This site on an HTH hxlR-type domain-containing protein poses a problem of mixed chemistry. Its helices display leucine, methionine and alanine beside arginine, lysine and glutamate, so a binder has to cover greasy surface without stranding the neighboring charges away from water.

Target sequence: MKVQSDNTRSIEVCSESNNTRTKETCKKAANAIKDTLYVLGGKWKLPILMTLAAGPQRFGELQKALESITPKVLSKELRELELNEFITRTVHPTTPVTVEYSLTTYSKSLEKVLLELRDWGMAHRRRLKESSKARRAAAGKAAEAASR

Starting design, an 85-residue minibinder: SSEEDPRIAEELVEKEDWEELKRFLARLGKEGKKEAFYKLLELARERKELRQKILKIIVKALKTSGLSDDVILDIMVQIFVTFAS

Co-folded model of the target and the binder:
Amino acid sequence: MKVQSDNTRSIEVCSESNNTRTKETCKKAANAIKDTLYVLGGKWKLPILMTLAAGPQRFGELQKALESITPKVLSKELRELELNEFITRTVHPTTPVTVEYSLTTYSKSLEKVLLELRDWGMAHRRRLKESSKARRAAAGKAAEAASR
Amino acid sequence: SSEEDPRIAEELVEKEDWEELKRFLARLGKEGKKEAFYKLLELARERKELRQKILKIIVKALKTSGLSDDVILDIMVQIFVTFAS
Repeated sequence: MKVQSDNTRSIEVCSESNNTRTKETCKKAANAIKDTLYVLGGKWKLPILMTLAAGPQRFGELQKALESITPKVLSKELRELELNEFITRTVHPTTPVTVEYSLTTYSKSLEKVLLELRDWGMAHRRRLKESSKARRAAAGKAAEAASR
Repeated sequence: SSEEDPRIAEELVEKEDWEELKRFLARLGKEGKKEAFYKLLELARERKELRQKILKIIVKALKTSGLSDDVILDIMVQIFVTFAS
């Protein structure tokens, strides 16, 4: 299905296409989106990444910054972020030894993703707030009418 | 005031008075005043040598702030943008 003018031939929508090349491209895009959701999804991965954007943190500092996260969950989240190369674990030869977590250069590639998520999430929240106000206003009018 | 808060924050950064900046920003956050947060983000982008110190102070102040969720989200994303720059 075309979503652009006829002179924008390079943009196609992933749906109902019988074009083999377009269908293959749509399947690749859907798999990539699934990968992104696994890598960034869940309650804690984005908050961890944003906290580390302010600088390296030790495990205890991260746990304190995130408050309700348990050590077991934090350890799991950090391992997954490390396996996806968004963070690195550094052992410093101090006395005693210091272990810090920090963002990698590769993690900078997430910038545009975070900006789009913020913009969409903020717009979505505003939409739901306006819907809630409309429902409360309708309920109030119904309650006033019923009290007669 | 909306112009005074950013000016005071900038002066505290210039003096490298980090303890007073922490207290000032924590107070502003609890009062729901965002303007100094955005000034500090600007300074962190401009002053690479002070960036990490400034960003850590911002994150700490956000934890106990009365800022709206939308403002908190925007500030956290801009911290990441500053890191990525």

All structures and binding effects described here were predicted by computation, and none was measured. The binder met the target mainly through its helices 4 and 5, and each round made replacements in the best design so far.

## Round 1: L55N and A84F

Binder L55, on helix 4, rested on target A54, while A84, just past helix 5, touched target K108 and E111. When L55N and A84F were modeled, the complex was destabilized. N55 kept its partner and F84 reached target L103, T105, S107 and K108, but binder F80 lost target E111 and F83 lost target K108. The added ring may have displaced its neighbors.

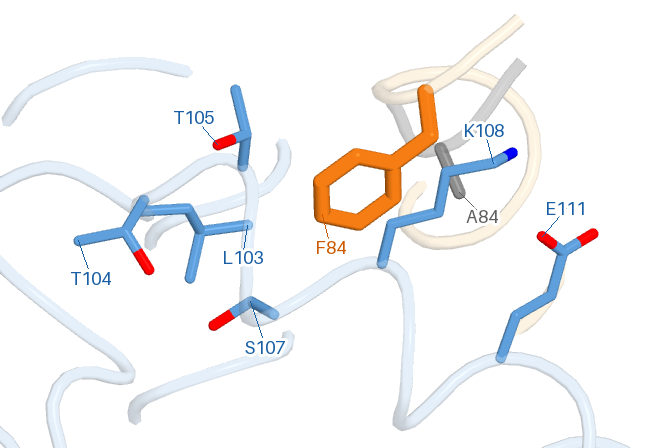
A84F beside target L103, T105, S107 and K108, with the old side chain gray, the new one orange and target residues blue. Throughout, dashed lines are the polar contacts of just the one model drawn; some don't hold up in repeat predictions, and the text doesn't count them.

## Round 2: D70S and D74L

On helix 5, binder D70 and D74 formed salt bridges with target R125 and R118, respectively. Taken as a pair, D70S and D74L appeared to strongly disfavor predicted binding. No reliable arrangement of the complex emerged. Leaving both arginines without their counter-charges was the likely cost.

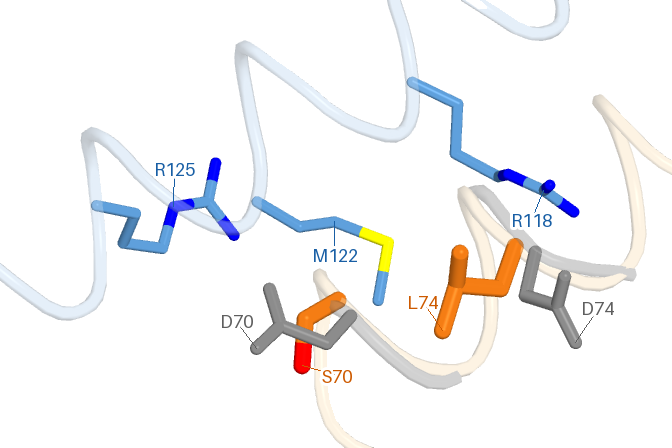
D70S and D74L, laid onto the earlier pose, with target R118, M122 and R125.

## Round 3: L73W and F83L

Along helix 5, L73 lay against target R118 and M122, and F83 against target A53, L103 and K108. With L73W and F83L introduced, the computed verdict was severe impairment. The binder could not be placed with confidence, leaving crowding by tryptophan and loss of the phenyl ring as possible causes.

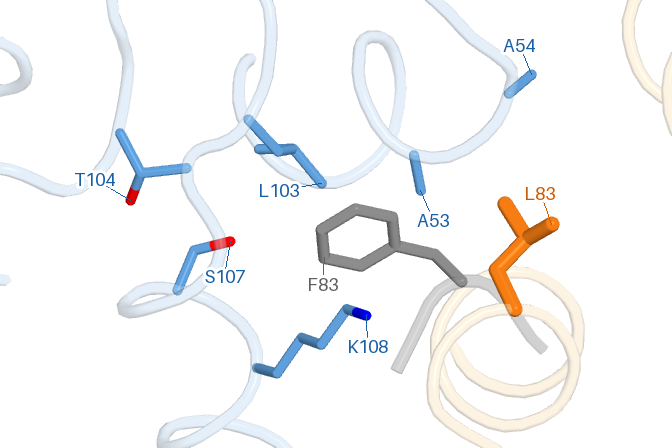
F83L with target A53, L103 and K108.

## Round 4: V77I and A84I

Binder V77, midway along helix 5, touched target L115 and R118, and A84 touched target K108 and E111. The binder with V77I and A84I was expected to bind far less avidly than the best design so far. Its position became uncertain, perhaps because one or both sites lacked room for isoleucine.

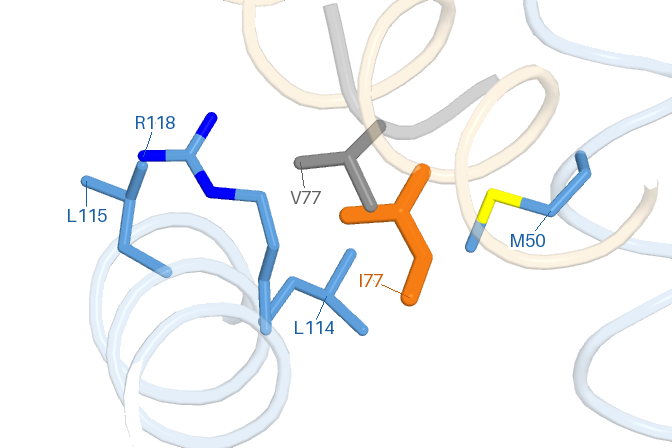
V77I with target M50, L114, L115 and R118.

## Round 5: K63L and L73F

On helix 4, K63 hydrogen-bonded to the backbone of target K64 and touched target A65, while L73 met target R118 and M122. Modeling K63L and L73F destabilized the complex. F73 lay on target L117 and R118, but L63 only grazed the surface, and binder K56 and I79 lost target A54. Leucine's side chain cannot hydrogen-bond, which may have contributed.

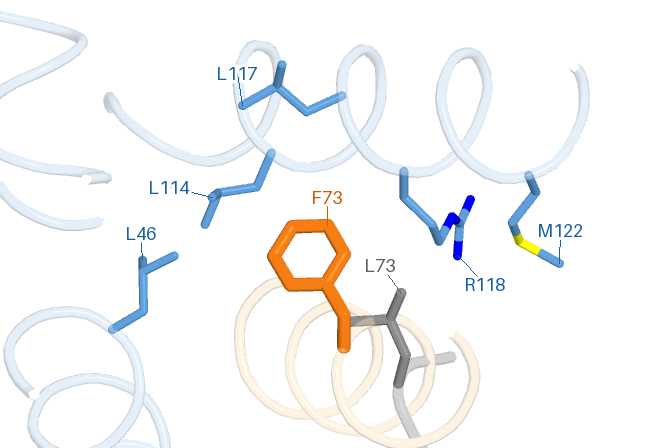
L73F with target L117, R118 and M122.

## Round 6: L73A and D74Y

Binder L73 covered target R118 and M122, and D74 paired with that arginine's charge. Together, L73A and D74Y appeared to disfavor binding in the prediction. A73 scarcely reached R118, while Y74 leaned on it and binder Q78 gained a hydrogen bond to it. These contacts apparently did not repay the lost salt bridge and hydrophobic cover.

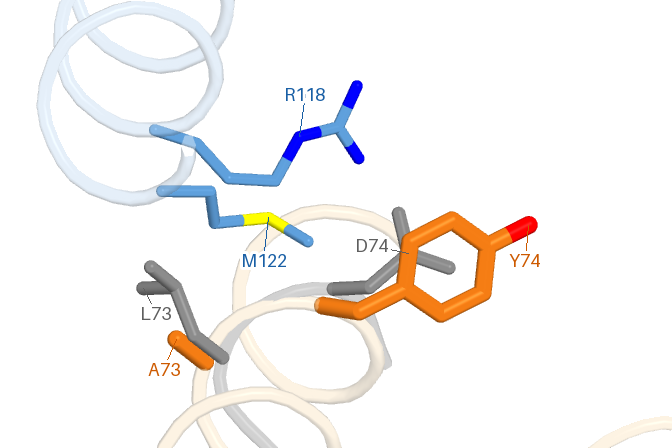
L73A and D74Y with target R118 and M122.

## Round 7: F80I and A84I

On helix 5, F80 nestled among target A53, L103, L110, E111 and L114, with A84 nearby on target K108 and E111. For F80I with A84I, the predicted verdict was major impairment. No dependable pose was found. A shorter, branched side chain probably could not fill the ring's space, though A84I may also have hurt.

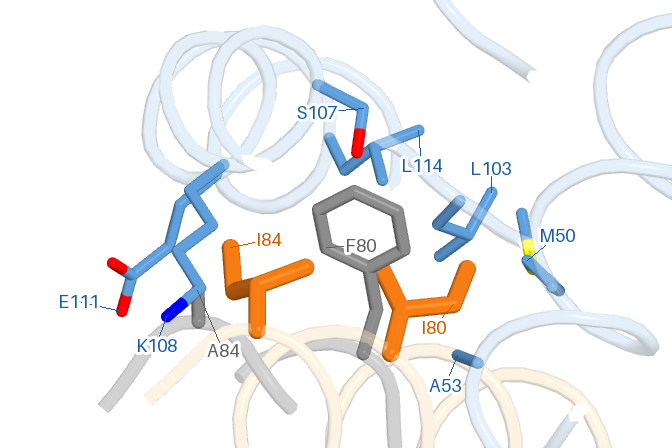
F80I and A84I, laid onto the earlier pose, with target A53, L103, K108, E111 and L114.

## Round 8: K63M and L73Q

Binder K63 engaged the target backbone at K64, and L73 shielded target R118 and M122. With K63M and L73Q, the binder was predicted to bind much less avidly than the best design so far, still the starting one. The pose was unresolved. Making a hydrogen-bonding position greasy and a greasy position polar may have mismatched both.

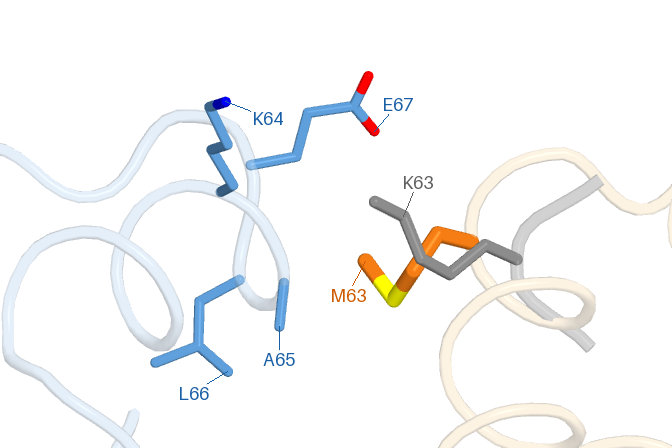
K63M with target K64, A65, L66 and E67.

## Round 9: K63Q

Binder K63 sat against target A65, bonded to the backbone of target K64. When K63Q was modeled, the complex was stabilized, and the replacement was carried forward. Q63 touched A65 without the old hydrogen bond, so the contacts did not explain the gain. Removing a positive charge near a target lysine, while keeping a long polar side chain, may have helped.

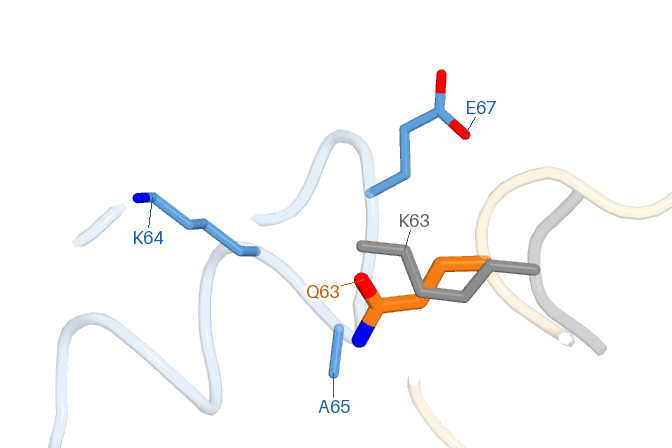
K63Q with target K64, A65 and E67.

## Round 10: K60S

Binder K60, on helix 4, had no persistent partner on the target. Taken on its own, K60S appeared to sharply disfavor computed binding. The variant had no trustworthy pose, and the earlier contacts offered no explanation. Serine's low helix propensity was one possibility.

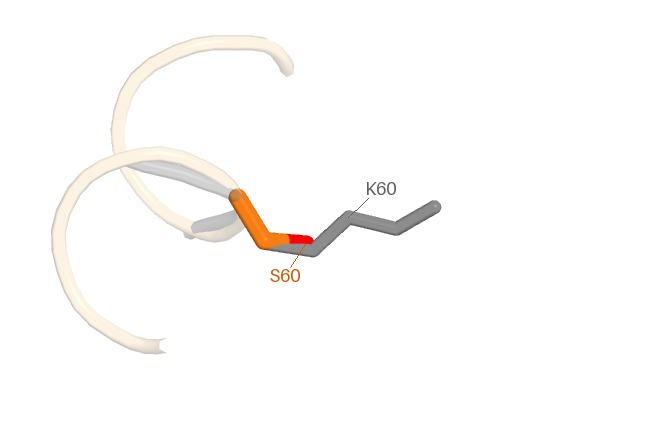
K60S, laid onto the earlier pose, with no target residue near enough to draw.

## Round 11: Q52S and L55V

On helix 4, Q52 touched target G55 and binder L55 touched target A54. With Q52S and L55V introduced, the predicted verdict was improvement, and both were kept. The binder shifted: V55 stayed on A54, S52 hydrogen-bonded to target Q57, and binder K56 moved over to bond with Q57 too. The smaller side chains may have let the helix settle into this polar arrangement.

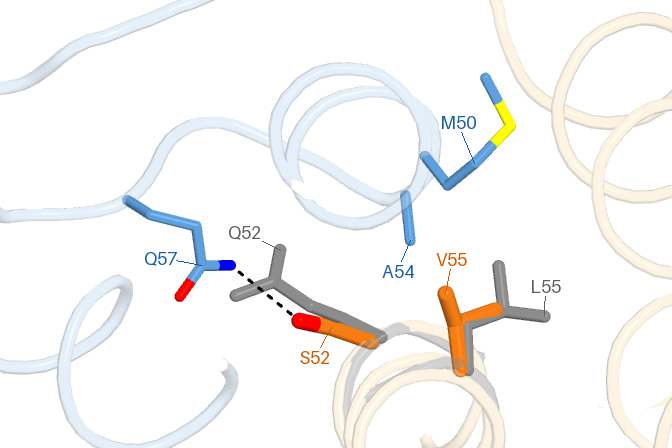
Q52S and L55V with target M50, A54 and Q57, the old binder laid onto the new pose.

## Round 12: L73F and T82S

Binder L73 now touched target L117 and R118, while T82, also on helix 5, made no lasting contact. The binder with L73F and T82S was expected to bind more avidly than the best design so far, and took its place. F73 kept both partners and added target L46 and L114, while S82 stayed off the interface. Fuller hydrophobic packing seemed the likely reason, although L73F was not isolated. In round 5 the same ring, accompanied by K63L in an earlier design, had not reached those two leucines.

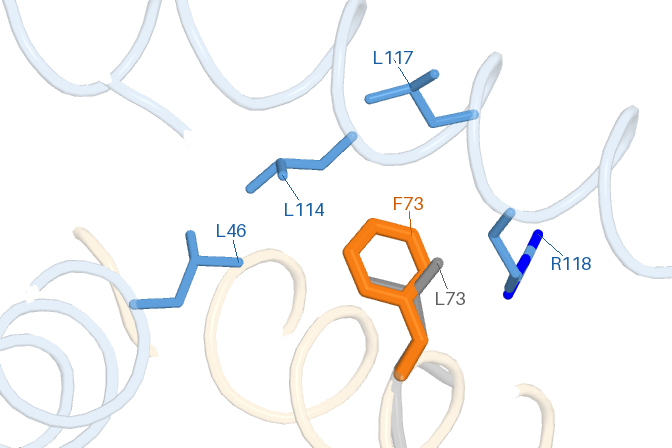
L73F with target L46, L114, L117 and R118.

## Round 13: V55N and Q63K

Binder V55 rested on target A54, and Q63 by now lay along target L66 and E67, bonded to the latter's backbone. When V55N and Q63K were modeled, the complex was greatly destabilized. N55 still touched A54, but K63 returned to target K64, the pose moved, and binder S52 and K56 lost their bonds to target Q57. This probably undid the gains of rounds 9 and 11.

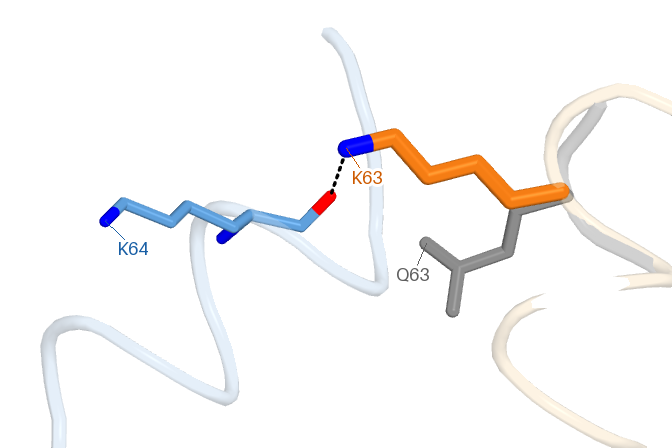
Q63K with target K64, the old binder laid onto the new pose.

## Round 14: S68E and M76V

Binder S68, in the loop before helix 5, had no regular contact, whereas M76, within that helix, lay on target L46 and M50. In combination, S68E and M76V appeared to heavily disfavor modeled binding. E68 only brushed target R125, V76 lost L46, and binder F80 lost M50. Valine was plausibly too short to span this patch.

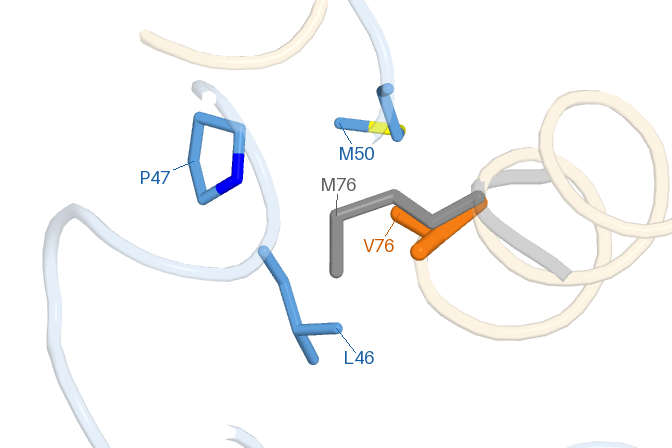
M76V with target L46, P47 and M50.

## Round 15: F83M

At the end of helix 5, F83 leaned on target A53. Once F83M was introduced, the computed verdict was severe impairment. M83 merely skimmed target A53 and A54, and binder K56, V59 and K60 lost contacts too. The rigid ring may have braced the interface better than a flexible chain could.

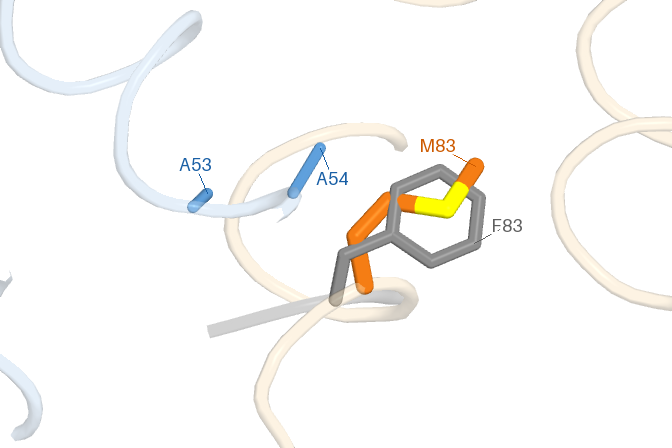
F83M with target A53 and A54.

## Round 16: F73W and A84E

Binder F73 sat among target L46, L114, L117 and R118, while A84 now only grazed target A53 and L103. With F73W and A84E, the binder was predicted to bind far less avidly than the best design so far. W73 kept the same partners and E84 gained a salt bridge to target K108, so the contacts did not account for the drop. Strain from the larger ring or repulsion from target E111 could have contributed.

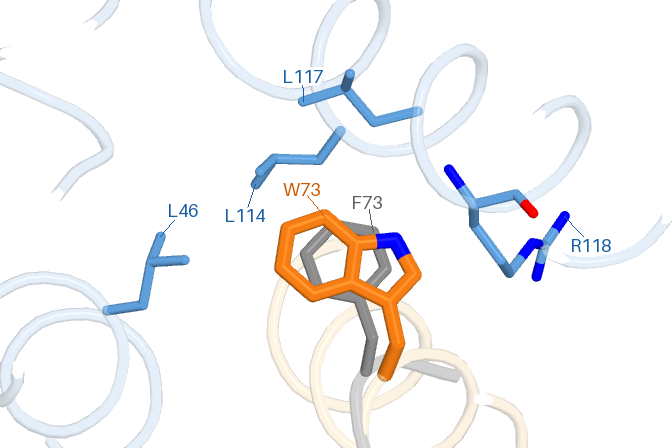
F73W with target L46, L114, L117 and R118.

## Round 17: M76R

Binder M76 spanned target L46 and M50. When M76R was modeled, the complex was strongly destabilized. R76 touched target P47 and M50 but not L46. Arginine had the length, yet pressing its charge against nonpolar surface was probably costly.

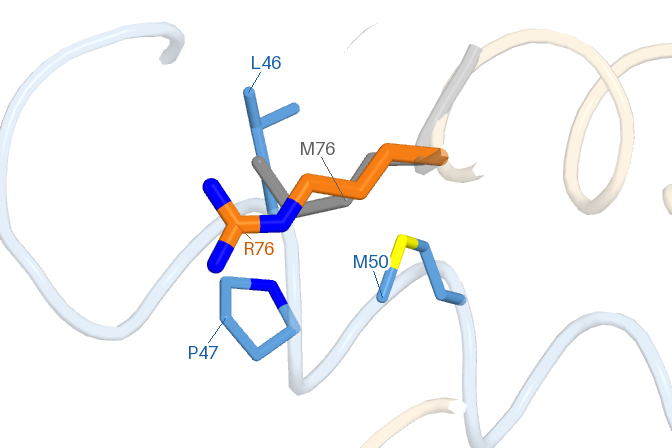
M76R with target L46, P47 and M50.

## Round 18: V59I and K60W

On helix 4, V59 touched target P47, and K60 now touched target A65 and bonded to the backbone of target K64. Taken together, V59I and K60W appeared roughly neutral for predicted binding, and neither was kept. I59 moved to target M50, and W60 lay on target A65 and E67. New packing may have offset the lost hydrogen bond.

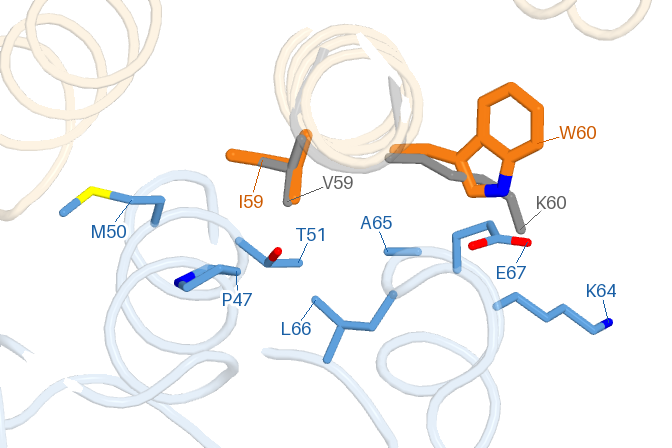
V59I and K60W with target P47, M50, K64, A65 and E67.

## Round 19: Q63N and V81F

Binder Q63 bonded to the backbone of target E67, and V81, on helix 5, touched target E111 and L115. For Q63N with V81F, the predicted verdict was a large impairment. No convincing pose remained. Asparagine may have fallen short of the backbone, or phenylalanine may have overfilled valine's space.

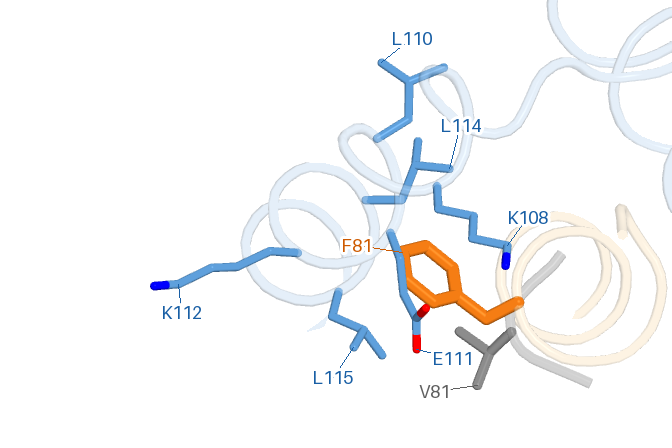
V81F, laid onto the earlier pose, with target E111, K112 and L115.

## The best design and what the predictions favor

The best design came from round 12 and carried Q52S, L55V, K63Q, L73F and T82S. It was predicted to bind far better than the start, with a confidently modeled interface.

Final sequence: SSEEDPRIAEELVEKEDWEELKRFLARLGKEGKKEAFYKLLELARERKELRSKIVKIIVKALQTSGLSDDVIFDIMVQIFVSFAS

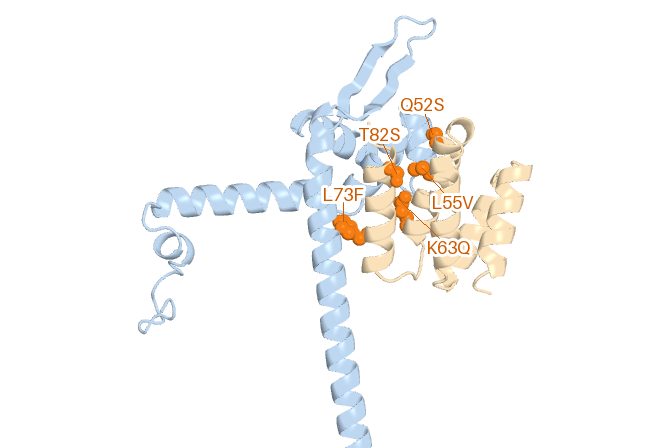
The final complex, with the target pale blue, the binder pale orange and side chains that differ from the start as orange spheres.

The predictions favor a hydrophobic face on binder helix 5: phenylalanine at 73 and 80 against the target's leucines, a long uncharged methionine at 76 over target L46 and M50, compact valines at 77 and 81, and a ring at 83 on target A53. Beside that face, aspartates at 70 and 74 pair with target R125 and R118. On helix 4, they favor small residues at 52 and 55, with S52 and K56 bonding to target Q57, and a neutral, polar glutamine at 63.

The clearest things to avoid, each modeled alone, are serine at binder position 60, arginine at 76 and methionine at 83. Paired replacements, where blame is less certain, also argue against removing the aspartates, asparagine at 55, tryptophan or a small or polar residue at 73, and added bulk at 77, 81 or 84.